The target is a heme-binding protein from Opitutaceae.

Target sequence: MPGYPPPHVVESAPTVPVPSPLVAEPPGARLLAEIARLMPRFLRHPVDRRQSGGNAAALVIAPTGEVHGRIFGRDAARGQWCWGIAHRKVTQVWRTGYATGRFEELVYAGKLDEGTFGVNRPDFIGWEGGVPLEDTAGRLYAAAFSGFRGVKDVEIITRAAPVAGLRVRQTD

Starting minibinder sequence: MYRAIALMEFDSPYRAFRTVADVEEGHQDGFLSPESKITAEQLSPLRVRVTLDSPDPGELDAFAQTYRDDGGAKRFTLTIES

Backbone model:
Amino acid sequence: MPGYPPPHVVESAPTVPVPSPLVAEPPGARLLAEIARLMPRFLRHPVDRRQSGGNAAALVIAPTGEVHGRIFGRDAARGQWCWGIAHRKVTQVWRTGYATGRFEELVYAGKLDEGTFGVNRPDFIGWEGGVPLEDTAGRLYAAAFSGFRGVKDVEIITRAAPVAGLRVRQTD
Amino acid sequence: MYRAIALMEFDSPYRAFRTVADVEEGHQDGFLSPESKITAEQLSPLRVRVTLDSPDPGELDAFAQTYRDDGGAKRFTLTIES
């Protein structure tokens, strides 16, 4: 099964590392932290500010199955709506390994069958903002953002990814 | 009440389809005034018209920037009516 880690090696008796600013947080947490740092810059664009009202959501699924997520902004209803969309995007990326939007384009062209990946309506989403990322070992981190225009939802992820030690996964 | 009309020609039938589908699926609904109405019509395999009726000039500006700058159209024409 692509994207699954190898079976766990049983850990020896715990050696609890002292958390420090030099110990790497999980890449998913680092990705969200950088997205949060980028939010004010993206909100300078008047279209994205008007569209979002400052409300957005981001989600990351790590190859271990850990999920990191954050809702941005003060309007709870808009934040929950963005979360629902980001969840659909990130889940589709996790299942397919393709960016949202691109996956639909390939299905539209007859090059992929959505049923093969277990992605069916109403869960299927054609909106951009779900992005497959990978670490240096090639393991999949599924990321999603919702709140801006689709191209900006993608851009905030792709700009944040290097800071988290991640890069956009090529699916040629 | 103002009206903006974006007439777009794409280089891909998928992009034309997706532009209409975004409107029909309510992608923009969360940021429009309750009085506003956005509609889309596929005119041909590569051509789409998106229309916004809105009382808010700021919504028209956002509409124009969205489709001119990030809509992906090969050709773009904007008409504003008041």

Every structure and outcome here is a computed prediction, and none has been measured.

The first variant combines Tyr14→Ile and Gly58→Asp in the binder, and is predicted to be severely damaging relative to the start. Tyr14, in the first helix, hydrogen-bonds to the target's Glu104 and Gly101 backbone while lying against Glu104, Glu105 and Tyr108. Gly58, in the third helix, makes a backbone hydrogen bond to target Arg50. The variant has no reliable binding pose. Losing tyrosine's ring and hydroxyl is a plausible cause, though either edit could be responsible. The start remains the working design.

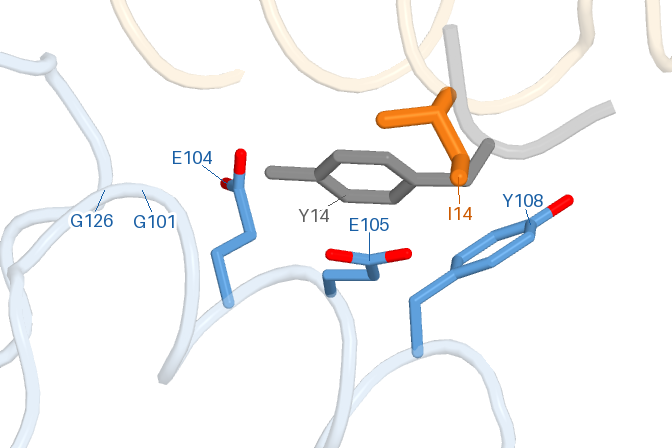
Tyr14→Ile, with the old side chain in gray, the new one in orange, and target residues including Glu104 and Tyr108 in blue. These views use one predicted model apiece and draw its polar contacts as dashes; the discussion ignores those that don't recur across predictions.

Arg15→Asp with Asp56→Pro is expected to hurt badly. Binder Arg15, in the first helix, has no lasting target contact, while the loop residue Asp56 forms a salt bridge with target Arg50. The variant cannot be placed with confidence, which might reflect the charge reversal, the missing carboxylate or proline's constraint on the loop.

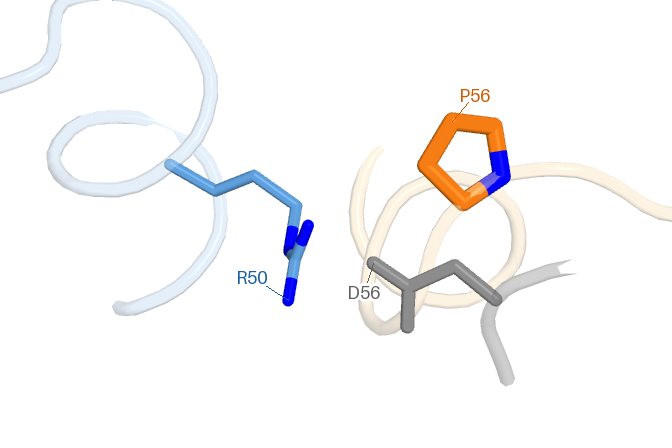
Asp56→Pro near target Arg50, with the variant overlaid on the earlier pose.

Pairing Arg18→Thr with Gly58→Asp is predicted to be strongly deleterious. From the binder's first helix, Arg18 forms a salt bridge with target Glu104 and rests against Gly126. Threonine is short and uncharged, so it cannot replace that bridge, and no dependable pose emerges. Asp58 may share the blame.

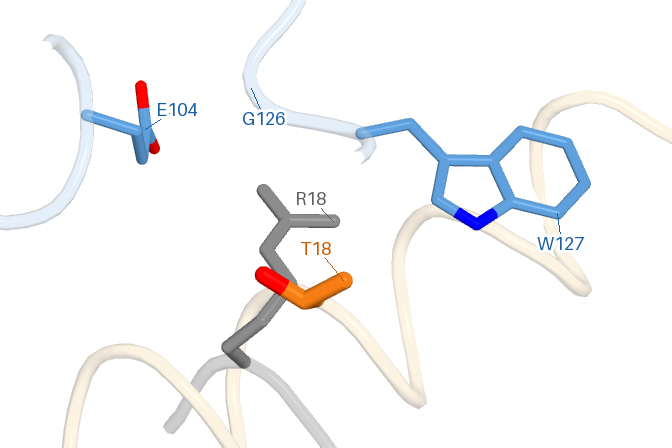
Arg18→Thr beside target Glu104, Gly126 and Trp127.

Tyr14→Lys plus Phe31→Ser is expected to hurt greatly. The binder gives up both the ring that meets the target helix around Glu104 and the second-helix ring that leans on target Gln51. Neither replacement offers a comparable packing surface, which may be why the model finds no convincing complex.

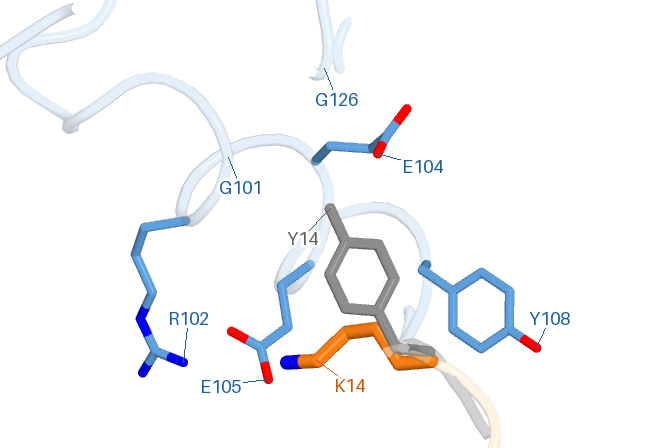
Tyr14→Lys overlaid on the earlier pose, near target Gly101, Glu104 and Tyr108.

On its own, Phe17→Asn is predicted to be highly damaging. Phe17 sits in the binder's first helix against target Tyr108, and with asparagine there the pose becomes uncertain. This single edit suggests that the position needs a large nonpolar surface, which a small amide cannot supply.

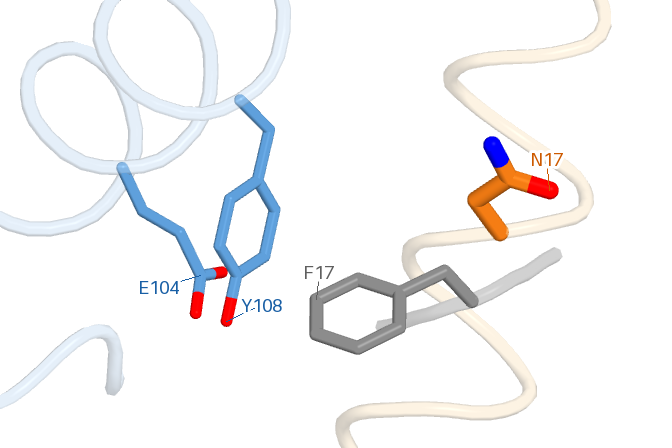
Phe17→Asn with target Glu104 and Tyr108.

His27→Glu together with Phe31→Leu, both in the second helix, is predicted to be beneficial. Glu27 keeps histidine's contact with target Trp127 and adds a backbone hydrogen bond to target Gln51. Where Phe31 only leaned on Gln51, Leu31 also meets target Arg50 and hydrogen-bonds to Gln51 through its backbone. Since the new bonds use the binder's main chain, the helix probably seats better, though neither edit can be credited alone. Both enter the working design.

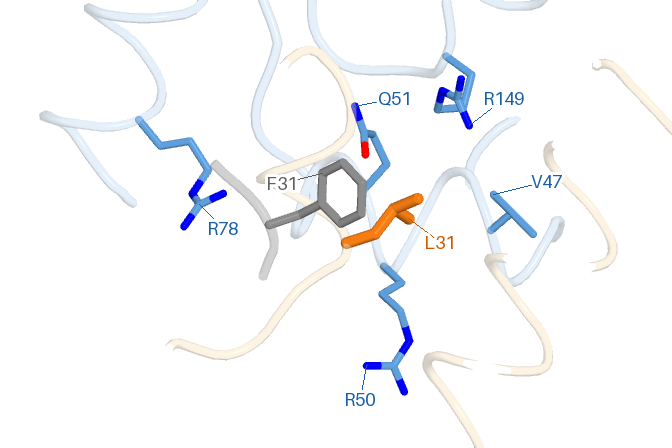
Phe31→Leu among target Val47, Arg50 and Gln51.

Arg18→His is predicted to be severely deleterious against this updated design. Histidine is shorter than arginine and mostly uncharged at neutral pH, making it a poor salt-bridge partner for target Glu104. No trustworthy pose remains, so arginine's reach and charge both seem relevant.

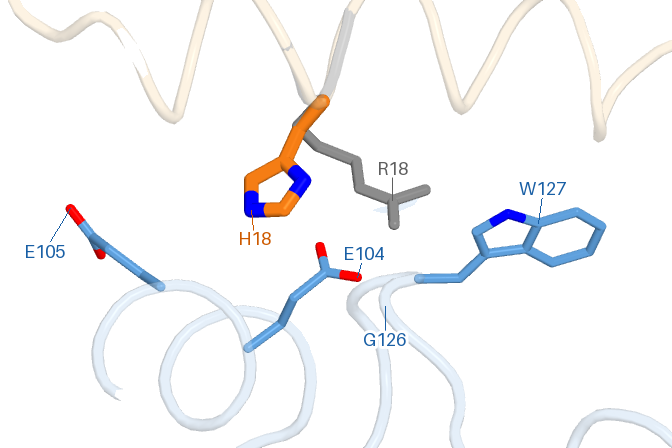
Arg18→His overlaid on the earlier pose, with target Glu104, Gly126 and Trp127.

Gln28→Glu with Ala62→Trp is expected to hurt. In the second helix, Gln28 grazes target Gln51 and Arg149, whereas Glu28 holds no stable contact. In the third, Ala62 only just reaches target Val47 and Arg50, while Trp62 presses on Val47 and hydrogen-bonds to Gln51. However, binder Leu31 loses its packing with target Arg50, and binder Asp70 with target Val151. The bulky indole may gain its contacts at its neighbours' expense, although Glu28 could also contribute.

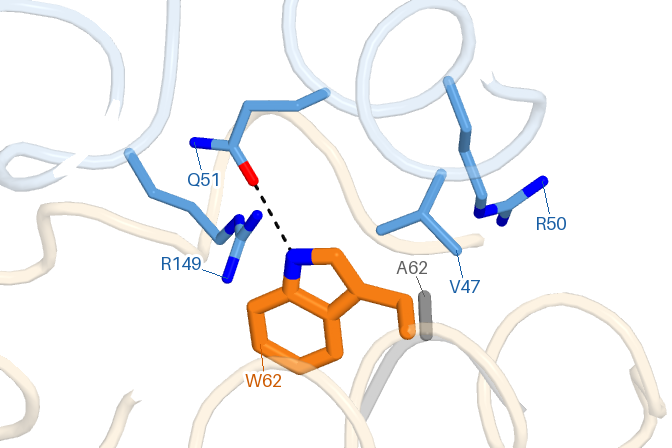
Ala62→Trp facing target Val47, Arg50 and Gln51.

The combination of Phe17→Val and Leu31→Thr is predicted to be very damaging. It shrinks the binder side chains that cover target Tyr108 at one site and Arg50 and Gln51 at another, leaving the docking unresolved. Both replacements are also β-branched, a shape that helices tend to disfavor.

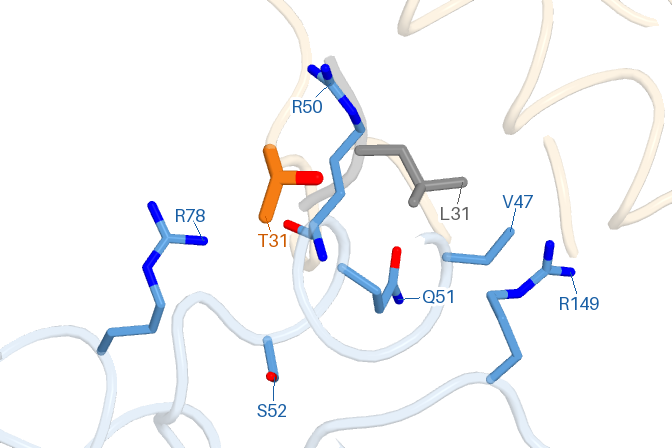
Leu31→Thr overlaid on the earlier pose, near target Arg50 and Gln51.

Phe17→Met with Arg18→Pro is expected to hurt severely. The original residues engage target Tyr108 and Glu104, respectively, and the variant yields no credible pose. Proline removes the positive charge and lacks the backbone NH that a helix relies on. That makes it a likely culprit, and leaves open whether methionine alone would serve.

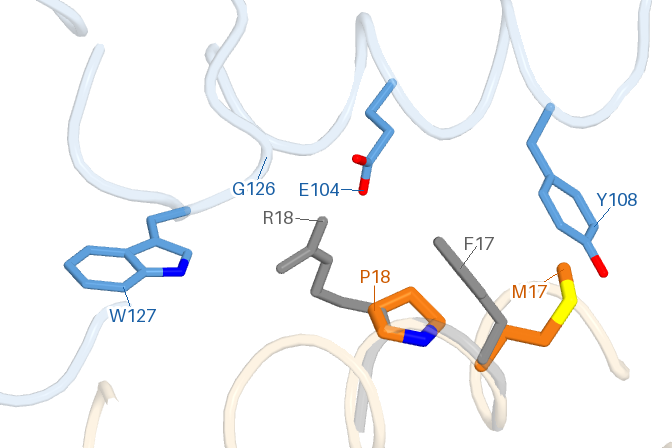
Arg18→Pro and Phe17→Met overlaid on the earlier pose, with target Glu104 and Tyr108.

The single edit Leu31→Tyr is predicted to be deleterious. Tyrosine still touches target Gln51, reaches Arg78 and hydrogen-bonds to the Phe148 backbone. It gives up leucine's packing with Arg50 and backbone bond to Gln51, and binder Asp70 slips off target Val151. Phe31 lacked those leucine contacts too, suggesting that a ring here keeps the helix from settling as well.

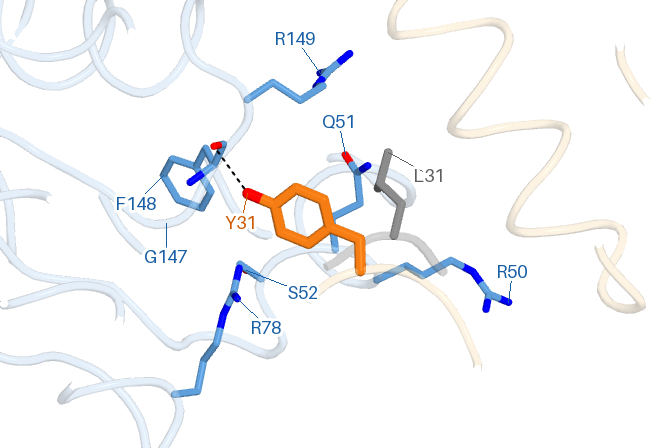
Leu31→Tyr with target Gln51, Arg78 and Phe148.

Glu27→Pro plus Thr66→Ser is predicted to be damaging. Pro27 keeps contact with target Trp127 and adds Trp81, but the backbone bond to Gln51 disappears. In the binder's third helix, Ser66 trades threonine's packing against target Arg149 for a hydrogen bond. Either a distorted second helix or the reduced packing could explain the decline.

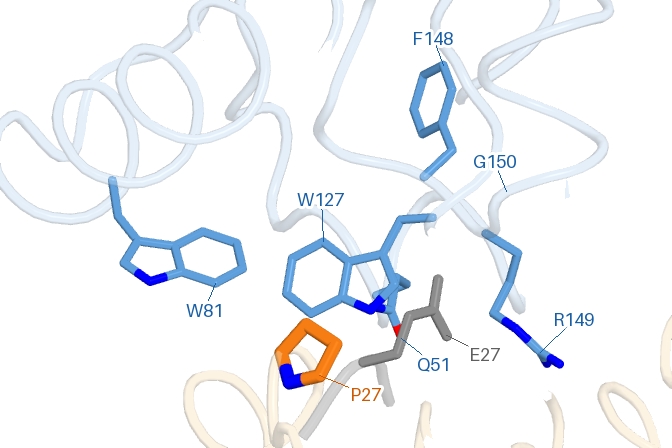
Glu27→Pro near target Gln51, Trp81 and Trp127.

Gln28→Met is expected to help. Glutamine brushes target Gln51 and Arg149, methionine brushes only Gln51, and binder Asp70 loses its packing with target Val151. The contacts do not explain the gain. Met28 joins Glu27 and Leu31 in the working design.

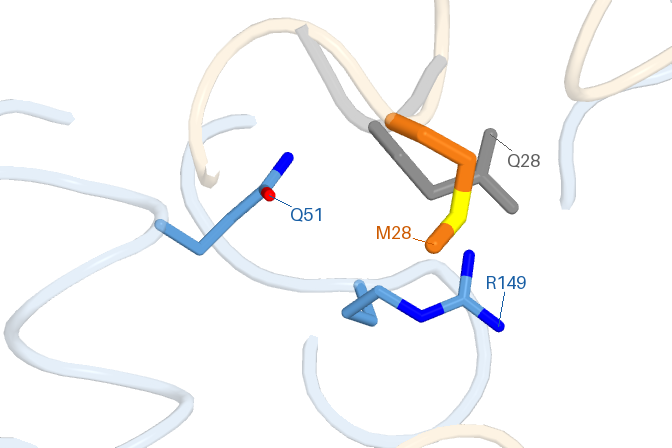
Gln28→Met beside target Gln51 and Arg149.

Gly30→Tyr with Glu59→Arg is predicted to be strongly deleterious. Gly30, in the second helix, skims target Arg50, Gln51 and Arg78, while Tyr30 lies against Gln51. In the third helix, Arg59 loses glutamate's faint contact with target Arg50 and brings a like charge. Binder Glu27 also loses its hydrogen bonds to target Gln51 and the Gly150 backbone, and binder Leu31 pulls away from Arg50. The added ring may be wedging the second helix outward, though charge repulsion is also possible.

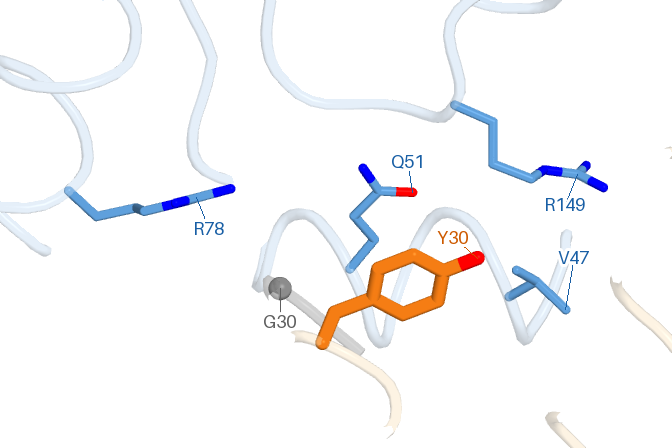
Gly30→Tyr with target Val47, Gln51 and Arg78.

Ala62→Leu and Thr66→Ala together are predicted to be advantageous. Leu62 covers target Pro46, Val47 and Arg50, a patch that alanine hardly reached. Ala66 stays against target Arg149 and adds a backbone hydrogen bond to it. Binder Leu31 gains packing with target Val47 and a backbone bond to Arg50, and binder Asp70 regains target Val151, although the salt bridge from binder Asp56 to Arg50 is lost. Enlarging one side chain while trimming another a turn away seems to improve the third helix's fit. Both edits are carried forward.

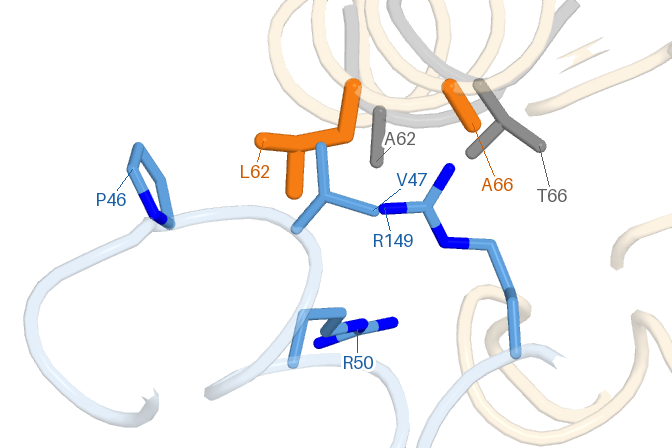
Ala62→Leu and Thr66→Ala against target Pro46, Val47, Arg50 and Arg149.

Tyr14→Asn with Leu62→Tyr is expected to hurt a great deal. Asparagine is probably too short to reproduce tyrosine's contacts with target Gly101, Glu104 and Tyr108, and Tyr62 may crowd the target's Val47 patch. With no reliable pose, the effects cannot be separated.

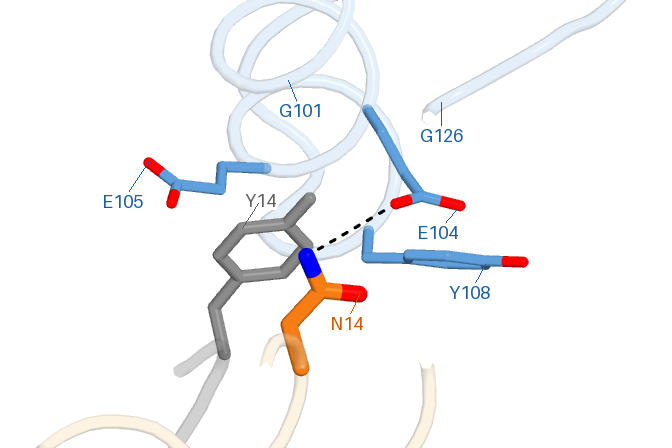
Tyr14→Asn near target Gly101, Glu104, Glu105 and Tyr108.

Ser33→Glu plus Asp70→Tyr is predicted to be neutral. In a binder loop, Glu33 turns serine's marginal contact with target Arg50 into a salt bridge. In the third helix, Tyr70 forfeits aspartate's salt bridge to target Arg149 but stays against Arg149 and Val151. It also hydrogen-bonds to target His45 and Asp48 and spreads over them, Val47 and Lys152, while binder Ala66 picks up Val47. The gains may simply offset the lost charge pair, and neither edit is kept.

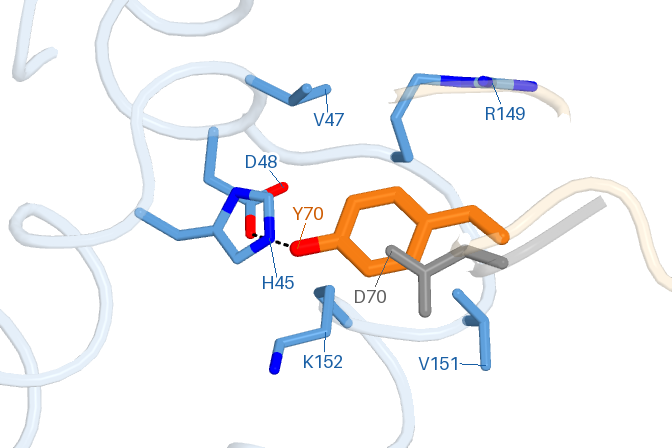
Asp70→Tyr among target His45, Asp48, Arg149 and Val151.

Ala66→Leu is expected to hurt. Leucine touches target Val47 as well as Arg149, but alanine's backbone bond to Arg149 is gone, and binder Leu31 loses both its packing and its backbone bond with target Gln51. The extra bulk probably shifts the neighbouring helix, so Ala66 stays.

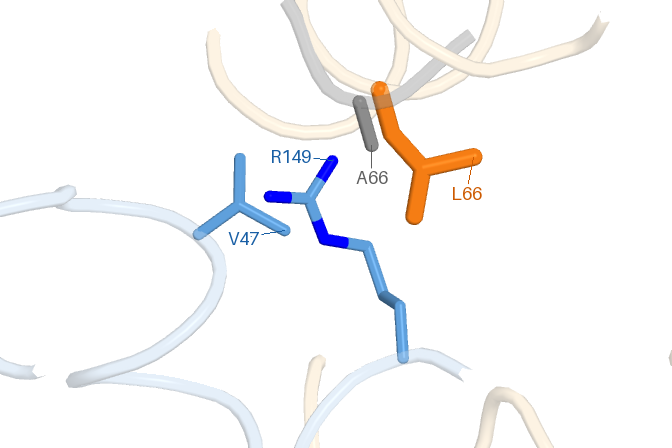
Ala66→Leu with target Val47 and Arg149.

The best design overall carries His27→Glu, Gln28→Met, Phe31→Leu, Ala62→Leu and Thr66→Ala. Together these are predicted to be highly beneficial relative to the start, and the interface is modelled with confidence.

Final sequence: MYRAIALMEFDSPYRAFRTVADVEEGEMDGLLSPESKITAEQLSPLRVRVTLDSPDPGELDLFAQAYRDDGGAKRFTLTIES

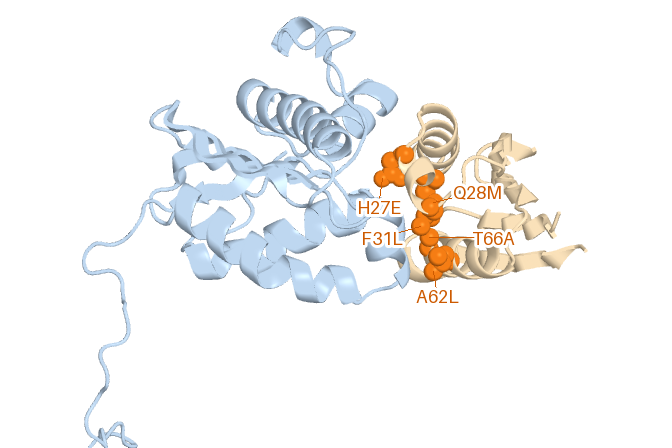
The final complex, with the target in pale blue, the binder in pale orange and side chains that differ from the start as orange spheres.

For this target, the predictions favor a first helix that keeps Tyr14, Phe17 and Arg18: a hydrogen-bonding ring for target Gly101 and Glu104, a nonpolar ring for Tyr108, and a long cation for Glu104. Every variant that alters these fares far worse, although only positions 17 and 18 are tested alone. Binder Glu25, which is never varied, and Glu27 engage target Trp127.

Around target Val47, Arg50 and Gln51, the predictions favor medium-sized aliphatic side chains, with leucine at binder positions 31 and 62 and the backbone at 27 and 31 close enough to hydrogen-bond. Binder Gln65 meets target His45 and Val47, while a small Ala66 and an acidic Asp70 suit target Arg149. In the binder, Tyr70 is predicted to be tolerated alongside Glu33, and Met28 is preferred for reasons that remain unclear.

The things to avoid are proline in the contacting helices, aromatic bulk at binder position 31 and probably at 30 and 62, and a large side chain at 66. New side-chain contacts are generally not expected to help when they cost the backbone hydrogen bonds to target Gln51.